Side-chain replacements in a minibinder against a CENP-V/GFA protein

The target was a CENP-V/GFA domain-containing protein from Gammaproteobacteria.

Target sequence: MTIACTCPCGHTTIAFSGEPVLRVHCHCRICQKVYDADYADFVMLSARQIARPQASDIRYAKHRPPPAVRRGTCPNCEHPVVAWMPLAPFLGLAFVPTANLPAGVKLPEPALHSFYHRRVKHVQDDVPKVAGYWASQWAVVRRFFTAWWLRGSRRG

Starting binder sequence: QYKKKYTKKKKKKYEKMEKLFYLLQFLMFYLMDLQRRLRRMLRNGSSSEEDIERVIRQIRATLAMMAYAEEEMAKIDKDLDID

Predicted structure:
Amino acid sequence: MTIACTCPCGHTTIAFSGEPVLRVHCHCRICQKVYDADYADFVMLSARQIARPQASDIRYAKHRPPPAVRRGTCPNCEHPVVAWMPLAPFLGLAFVPTANLPAGVKLPEPALHSFYHRRVKHVQDDVPKVAGYWASQWAVVRRFFTAWWLRGSRRG
Amino acid sequence: QYKKKYTKKKKKKYEKMEKLFYLLQFLMFYLMDLQRRLRRMLRNGSSSEEDIERVIRQIRATLAMMAYAEEEMAKIDKDLDID
């Protein structure tokens, strides 16, 4: 059960196993720039779900608001393909643009709008909205692990 | 120029926020382990009522510590939000 996520130009492919854990609409300025949009739409996974990509297929840059996120783009088309946030003690998070997922992948509903104090404009929906740098990061991490835990309960 | 927006005072607050973030992550994983343990004790049925109550108390204490850390984070986050 491996899902291949491809950048728009077809050059870079990221593969992951299992299902996306959480979907987030992030309004931070870095996401706005990287996704070239009012906000980024991405899914989150455990880093362990991602097959190790070849280093030459991804160009990485660090954007240095805390926490440090390693953002990977396609070296050919420059579109985002994956981002990583290391977490103590044993598990990191991965971010994959929703647009790179193949058709037919079942997507969760967005869990929250993070970094909403940076929004370009208000989004009219029932999705929770979180303001503040650290509050947004914690809300995302907390909701990720809540969803991840519930997946384990469903299987078992 | 852009990199000089952080004073020594703001750097100290960022370091505290990082520590709070790590504390919350640890407490989250600890809580998940406690909840897993409680589910096994209830399913198995071989655990005493005292042991079950002890785990419930540990869960409550962990949630209280998380709530406290979240409140501290929210206060400092407000202080850092100049924009």

Every structure and outcome here came from computer prediction, not from an assay.

1. The first mutant combined Y to H at position 14, Q to A at position 35 and E to T at position 70: predicted binding worsened. In the starting binder, Y14 and Q35 on the first helix lay against target W134 and W149, respectively, while E70 on the second hydrogen-bonded to target W138. The mutant could not be placed reliably, and no single replacement could be blamed.

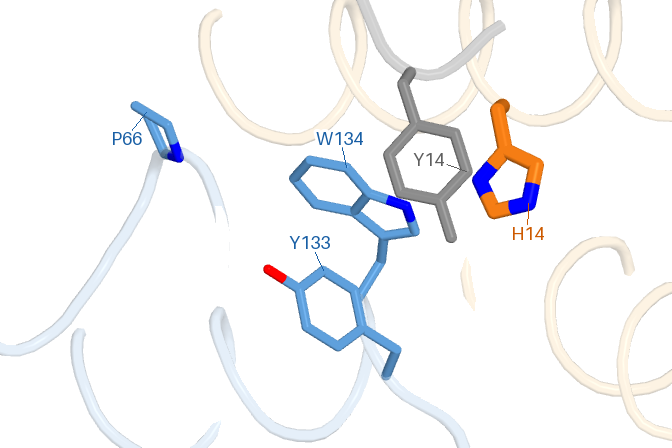
Y to H at position 14, with the old side chain gray, the new one orange, and target P66, Y133 and W134 blue. Dashes in these pictures mark polar contacts in a single prediction; some don't hold up in repeat predictions, and the text doesn't count them.

2. When it came to F to R at position 29, R to M at position 36 and E to K at position 70, modelled binding got worse. Binder F29 had rested on target F90 and F145, while R36 only grazed W149. Burying a charge there, or losing the E70 hydrogen bond, may have been costly, but the mutant's position on the target was uncertain.

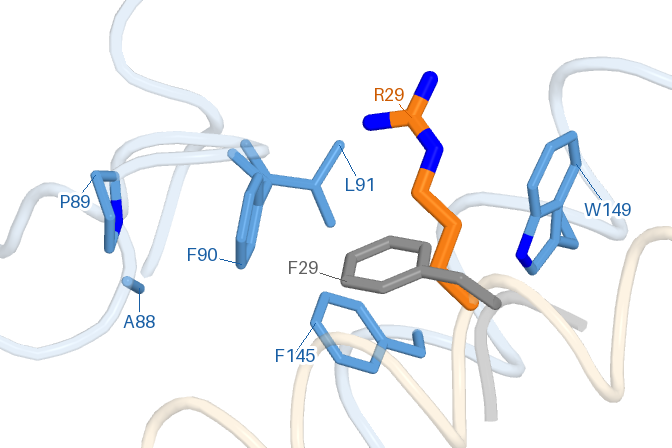
F to R at position 29, near target F90, L91, F145 and W149.

3. Judged against the current lead, still the starting design, the mutant with M to I at position 17, M to I at position 73 and D to L at position 77 had a looser predicted hold. Both methionines had touched target W134, and binder D77 had hydrogen-bonded to the backbone of target Y133, W134 and A135. A leucine side chain cannot make those bonds, a plausible cause, though no dependable complex emerged.

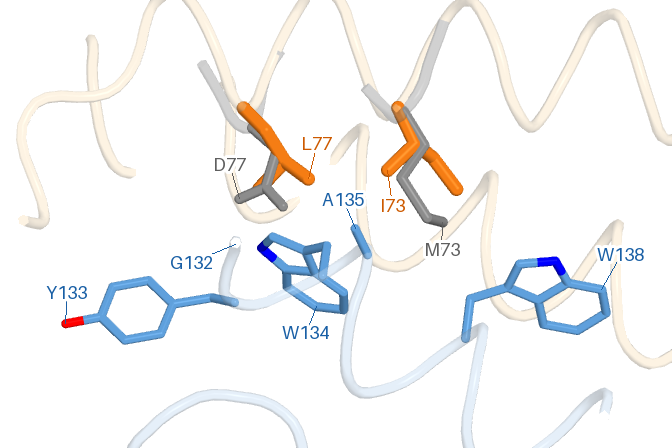
D to L at position 77 and M to I at position 73, overlaid on the earlier pose beside target Y133, W134, A135 and W138.

4. Next came Y to W at position 14, M to F at position 17 and D to N at position 83: computed binding weakened. Larger rings may have crowded target W134, and asparagine lacked the charge that had paired binder D83 with target R29 and R118. Without a trustworthy structure, both explanations remained guesses.

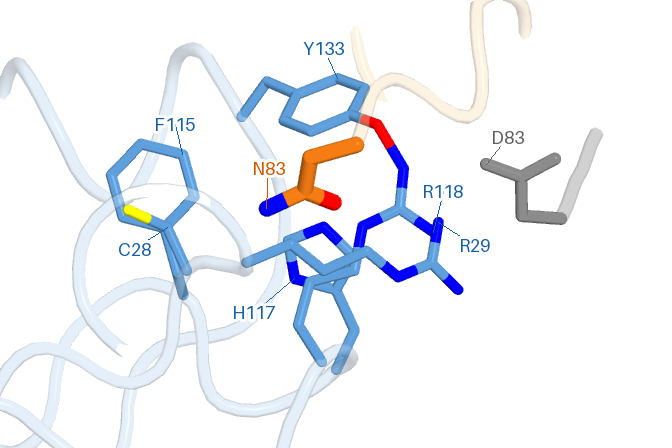
D to N at position 83, overlaid on the earlier pose near target R29, R118 and Y133.

5. As for R to S at position 39, predicted binding stayed about where it was. The arginine had leaned on target W149 and hydrogen-bonded to S153, whereas the short serine made no lasting contact. Those interactions therefore appeared dispensable.

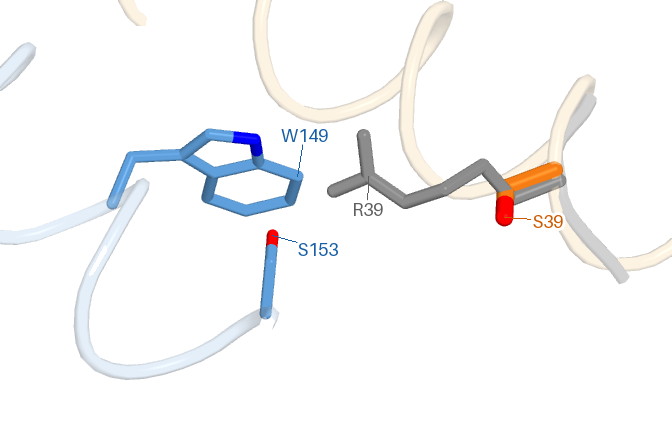
R to S at position 39, with target W149 and S153.

6. Compared with the current lead, F to M at position 29 left the modelled hold about as firm. Phenylalanine had contacted target F90 and F145, and methionine met A88 and F90. A flexible hydrophobic chain could apparently stand in for the ring, but the starting design remained the lead.

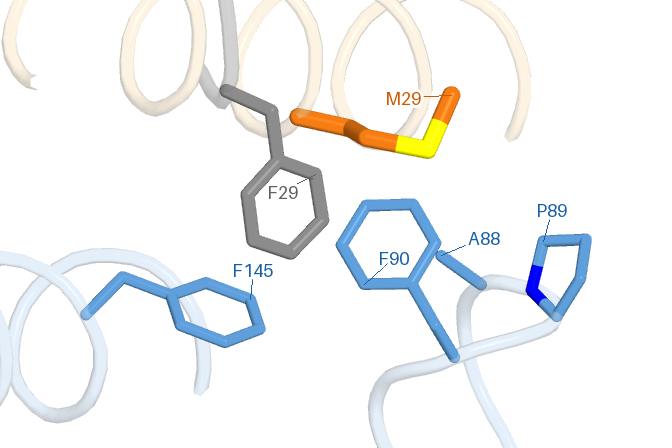
F to M at position 29, among target A88, P89, F90 and F145.

7. The next replacement was M to G at position 17: predicted binding improved greatly, and this mutant became the current lead. Methionine had pressed against target W134, which glycine hardly reached. Meanwhile, binder Y14 gained contact with target Y133, and the backbone of binder I82 formed a hydrogen bond to target R118. Glycine usually costs helix stability, but here removing a side chain may have let the binder settle around W134.

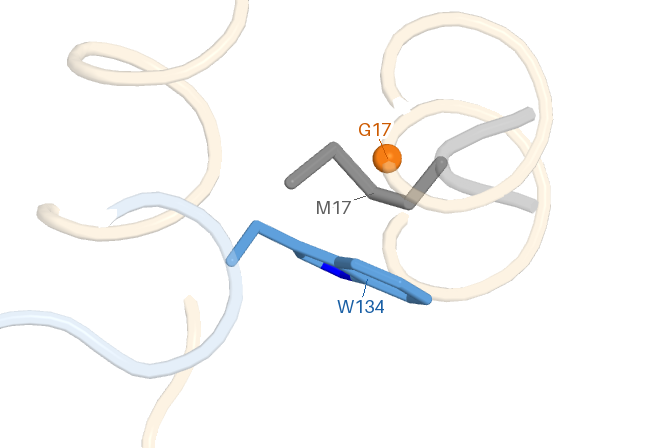
M to G at position 17, beside target W134.

8. With F to V at position 21, binding was predicted to get worse. The phenylalanine had spanned target W134, Q137, W138 and V141. Valine reached only L87 and W134, and binder M66 lost its contact with target W138. The small branched side chain probably left this largely hydrophobic pocket underfilled.

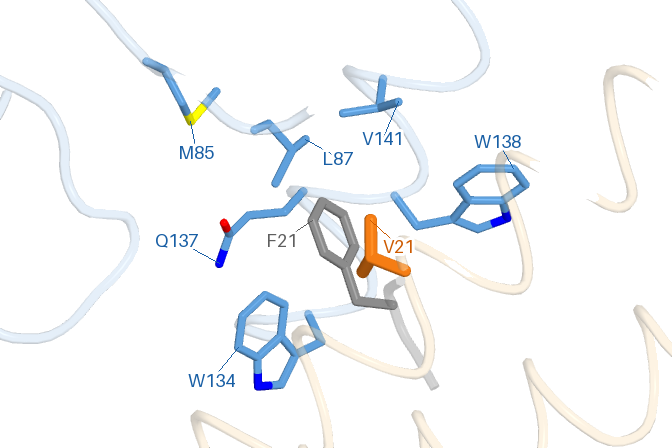
F to V at position 21, among target L87, W134, Q137, W138 and V141.

9. Set against the current lead, the mutant with Y to I at position 14, G to I at position 17 and R to W at position 36 had a far looser computed hold. I14 lost the tyrosine's contacts with target P66, Y133 and W134, I17 put bulk back against W134, and W36 only brushed W149. Binder F21 lost target V141 and binder I82 lost its bond to R118, despite new contacts farther along the first helix. Renewed crowding at position 17 fitted the result but was not isolated.

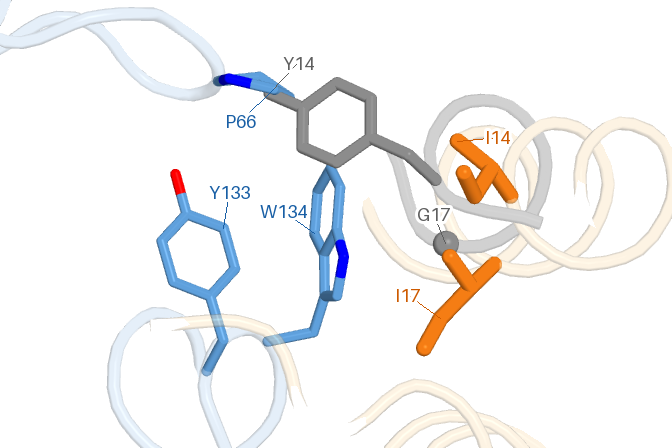
Y to I at position 14 and G to I at position 17, with target P66, Y133 and W134.

10. Here the replacement was E to L at position 18: predicted binding held about level. Leucine kept the contact with target W134 and added P67, while binder Y14 gained a hydrogen bond to target Y133. The added contacts brought no clear benefit, and the replacement was not kept.

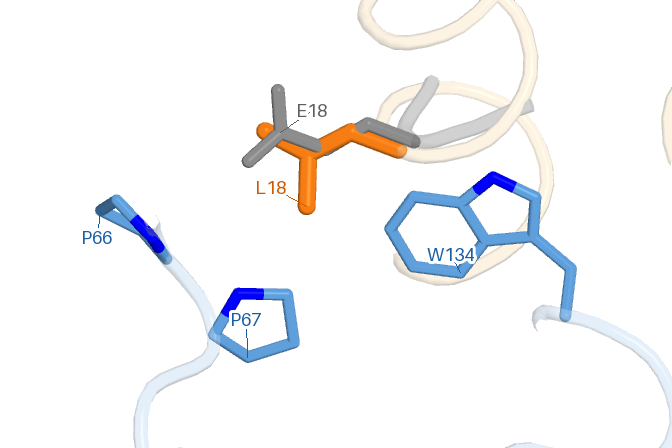
E to L at position 18, near target P66, P67 and W134.

11. When it came to M to H at position 73, modelled binding scarcely moved, and the lead was unchanged. Methionine had touched target W134 and W138 from the second helix, whereas histidine touched only W134. The site seemed to tolerate a more polar ring.

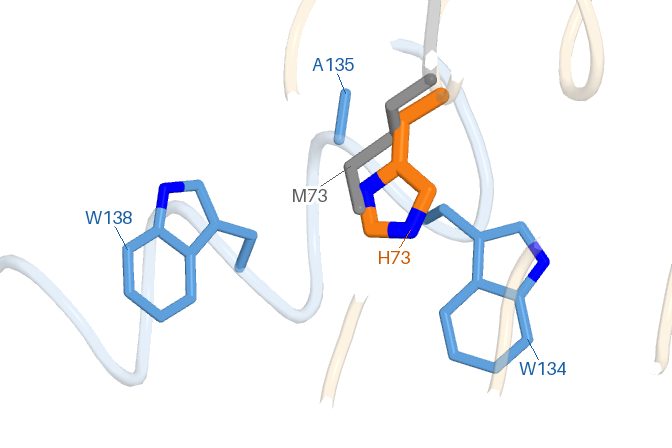
M to H at position 73, beside target W134, A135 and W138.

12. Relative to the current lead, R to K at position 36 made the expected hold neither clearly firmer nor looser. Both positively charged side chains merely skimmed target W149, so there was probably little to gain or lose. The lead kept its arginine.

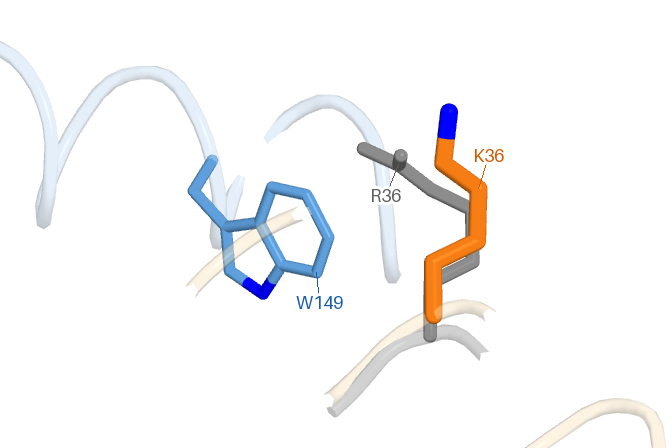
R to K at position 36, with target W149.

13. This mutant joined M to L at position 32, L to Y at position 80 and D to M at position 83: predicted binding declined. L32 kept target W149 but lost F145. In the binder's tail, Y80 made no stable contact where leucine had grazed target Y133 and W134. M83 met Y133 and bonded through its backbone to target R118, but removed a negative charge near target arginines. The costs of the three could not be separated.

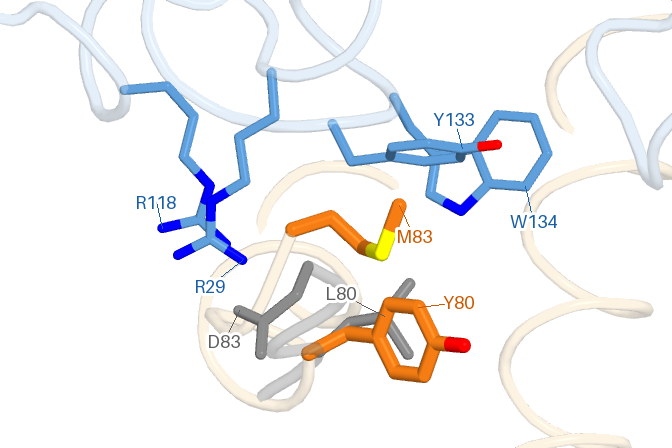
D to M at position 83 and L to Y at position 80, near target R29, R118, Y133 and W134.

14. As for E to F at position 70, D to E at position 77 and D to N at position 81, computed binding got far worse. In the lead, E70 hydrogen-bonded to target W138, D77 held the target backbone from Y133 to A135, and D81 formed a salt bridge with target R118. Removing two acids and lengthening the other may have disrupted these polar anchors, although no credible bound arrangement was available to show it.

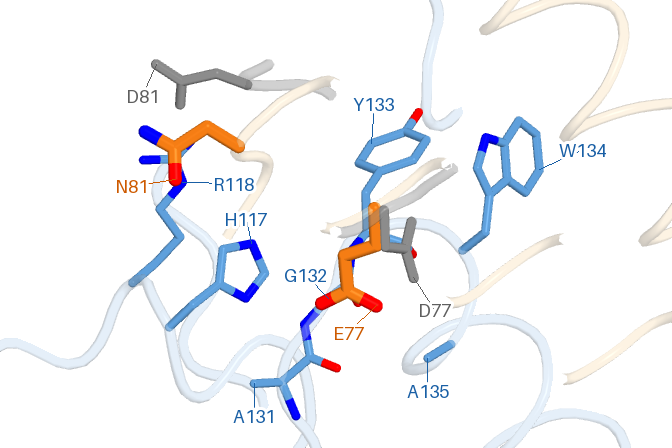
D to E at position 77 and D to N at position 81, overlaid on the earlier pose beside target R118, Y133, W134 and A135.

15. Judged against the current lead, R to Q at position 39 gave much the same predicted hold and was not retained. Like serine earlier, glutamine gave up the contact with target W149, again suggesting that this position contributed little.

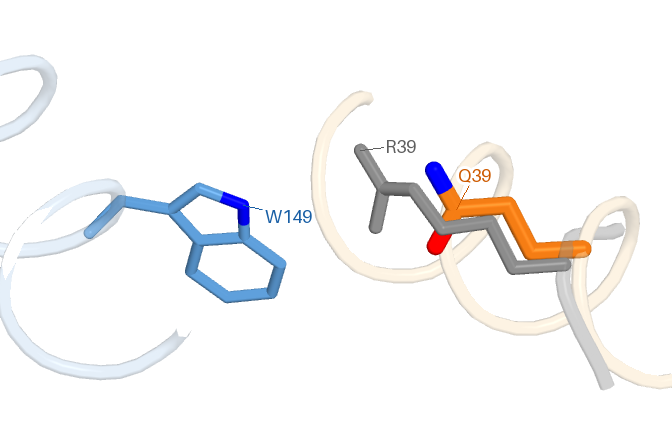
R to Q at position 39, with target W149.

16. Then came Y to I at position 14 alone: modelled binding held roughly steady. Isoleucine kept target P66 but lost Y133 and W134, while binder E18 picked up P66. The lead kept its tyrosine, but the result suggested that the ninth mutant's large loss came from its other replacements or from their combination.

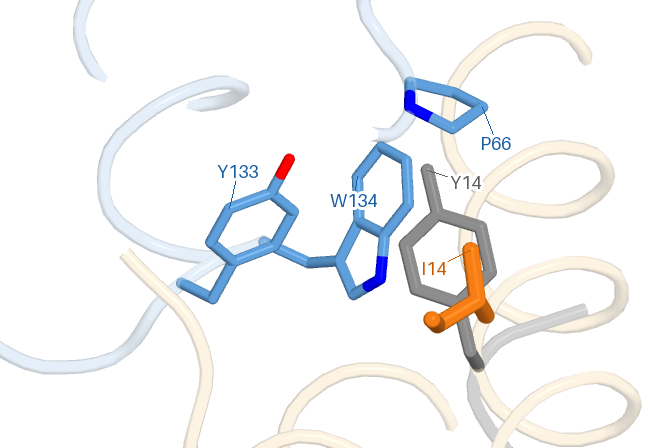
Y to I at position 14, near target P66, Y133 and W134.

17. With Q to I at position 25, D to S at position 33 and M to H at position 73, predicted binding got better, giving a new lead. Q25 had touched target L87, whereas I25 met V141, and binder M28 and F29 both gained contact with target W149. Position 33 had no persistent contact before or after, and H73, which kept only W134, had been neutral alone. A better hydrophobic fit at position 25 was thus plausible, but only the combination was shown to help.

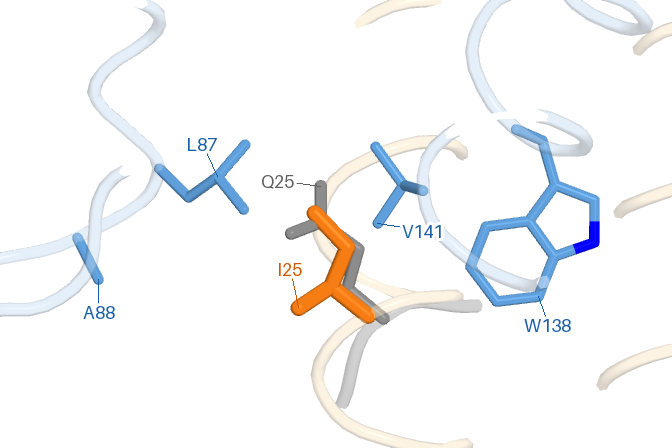
Q to I at position 25, among target L87, A88, W138 and V141.

That mutant was the best design overall, predicted to bind far better than the start. It carried M to G at position 17, Q to I at position 25, D to S at position 33 and M to H at position 73.

Final binder sequence: QYKKKYTKKKKKKYEKGEKLFYLLIFLMFYLMSLQRRLRRMLRNGSSSEEDIERVIRQIRATLAMMAYAEEEHAKIDKDLDID

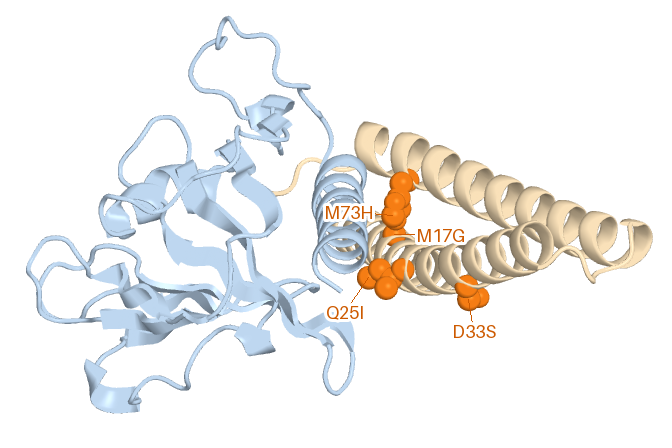
The final complex, with the target pale blue, the binder pale orange and the side chains that differ from the start as orange spheres.

The predictions favored a hydrophobic binder face along target W134, W138, V141, F145 and W149. At its center was the large ring of binder F21, accompanied by L24, I25, M28, F29, M32 and M66, with methionine also tolerated at position 29. The clearest single gain came from glycine at position 17, which apparently left room for target W134.

The favored designs also kept their acidic residues: E70 for target W138, D77 for the backbone of target Y133 to A135, and D81 and D83 near target R118 and R29. These were replaced only alongside other residues, so their individual importance remained an inference. Binder positions 14, 18, 36, 39 and 73 accepted the single replacements tried. The predictions argued against shrinking F21 or restoring bulk at position 17 and, less directly, against placing a charge at position 29 or disturbing the acids at positions 70, 77, 81 and 83.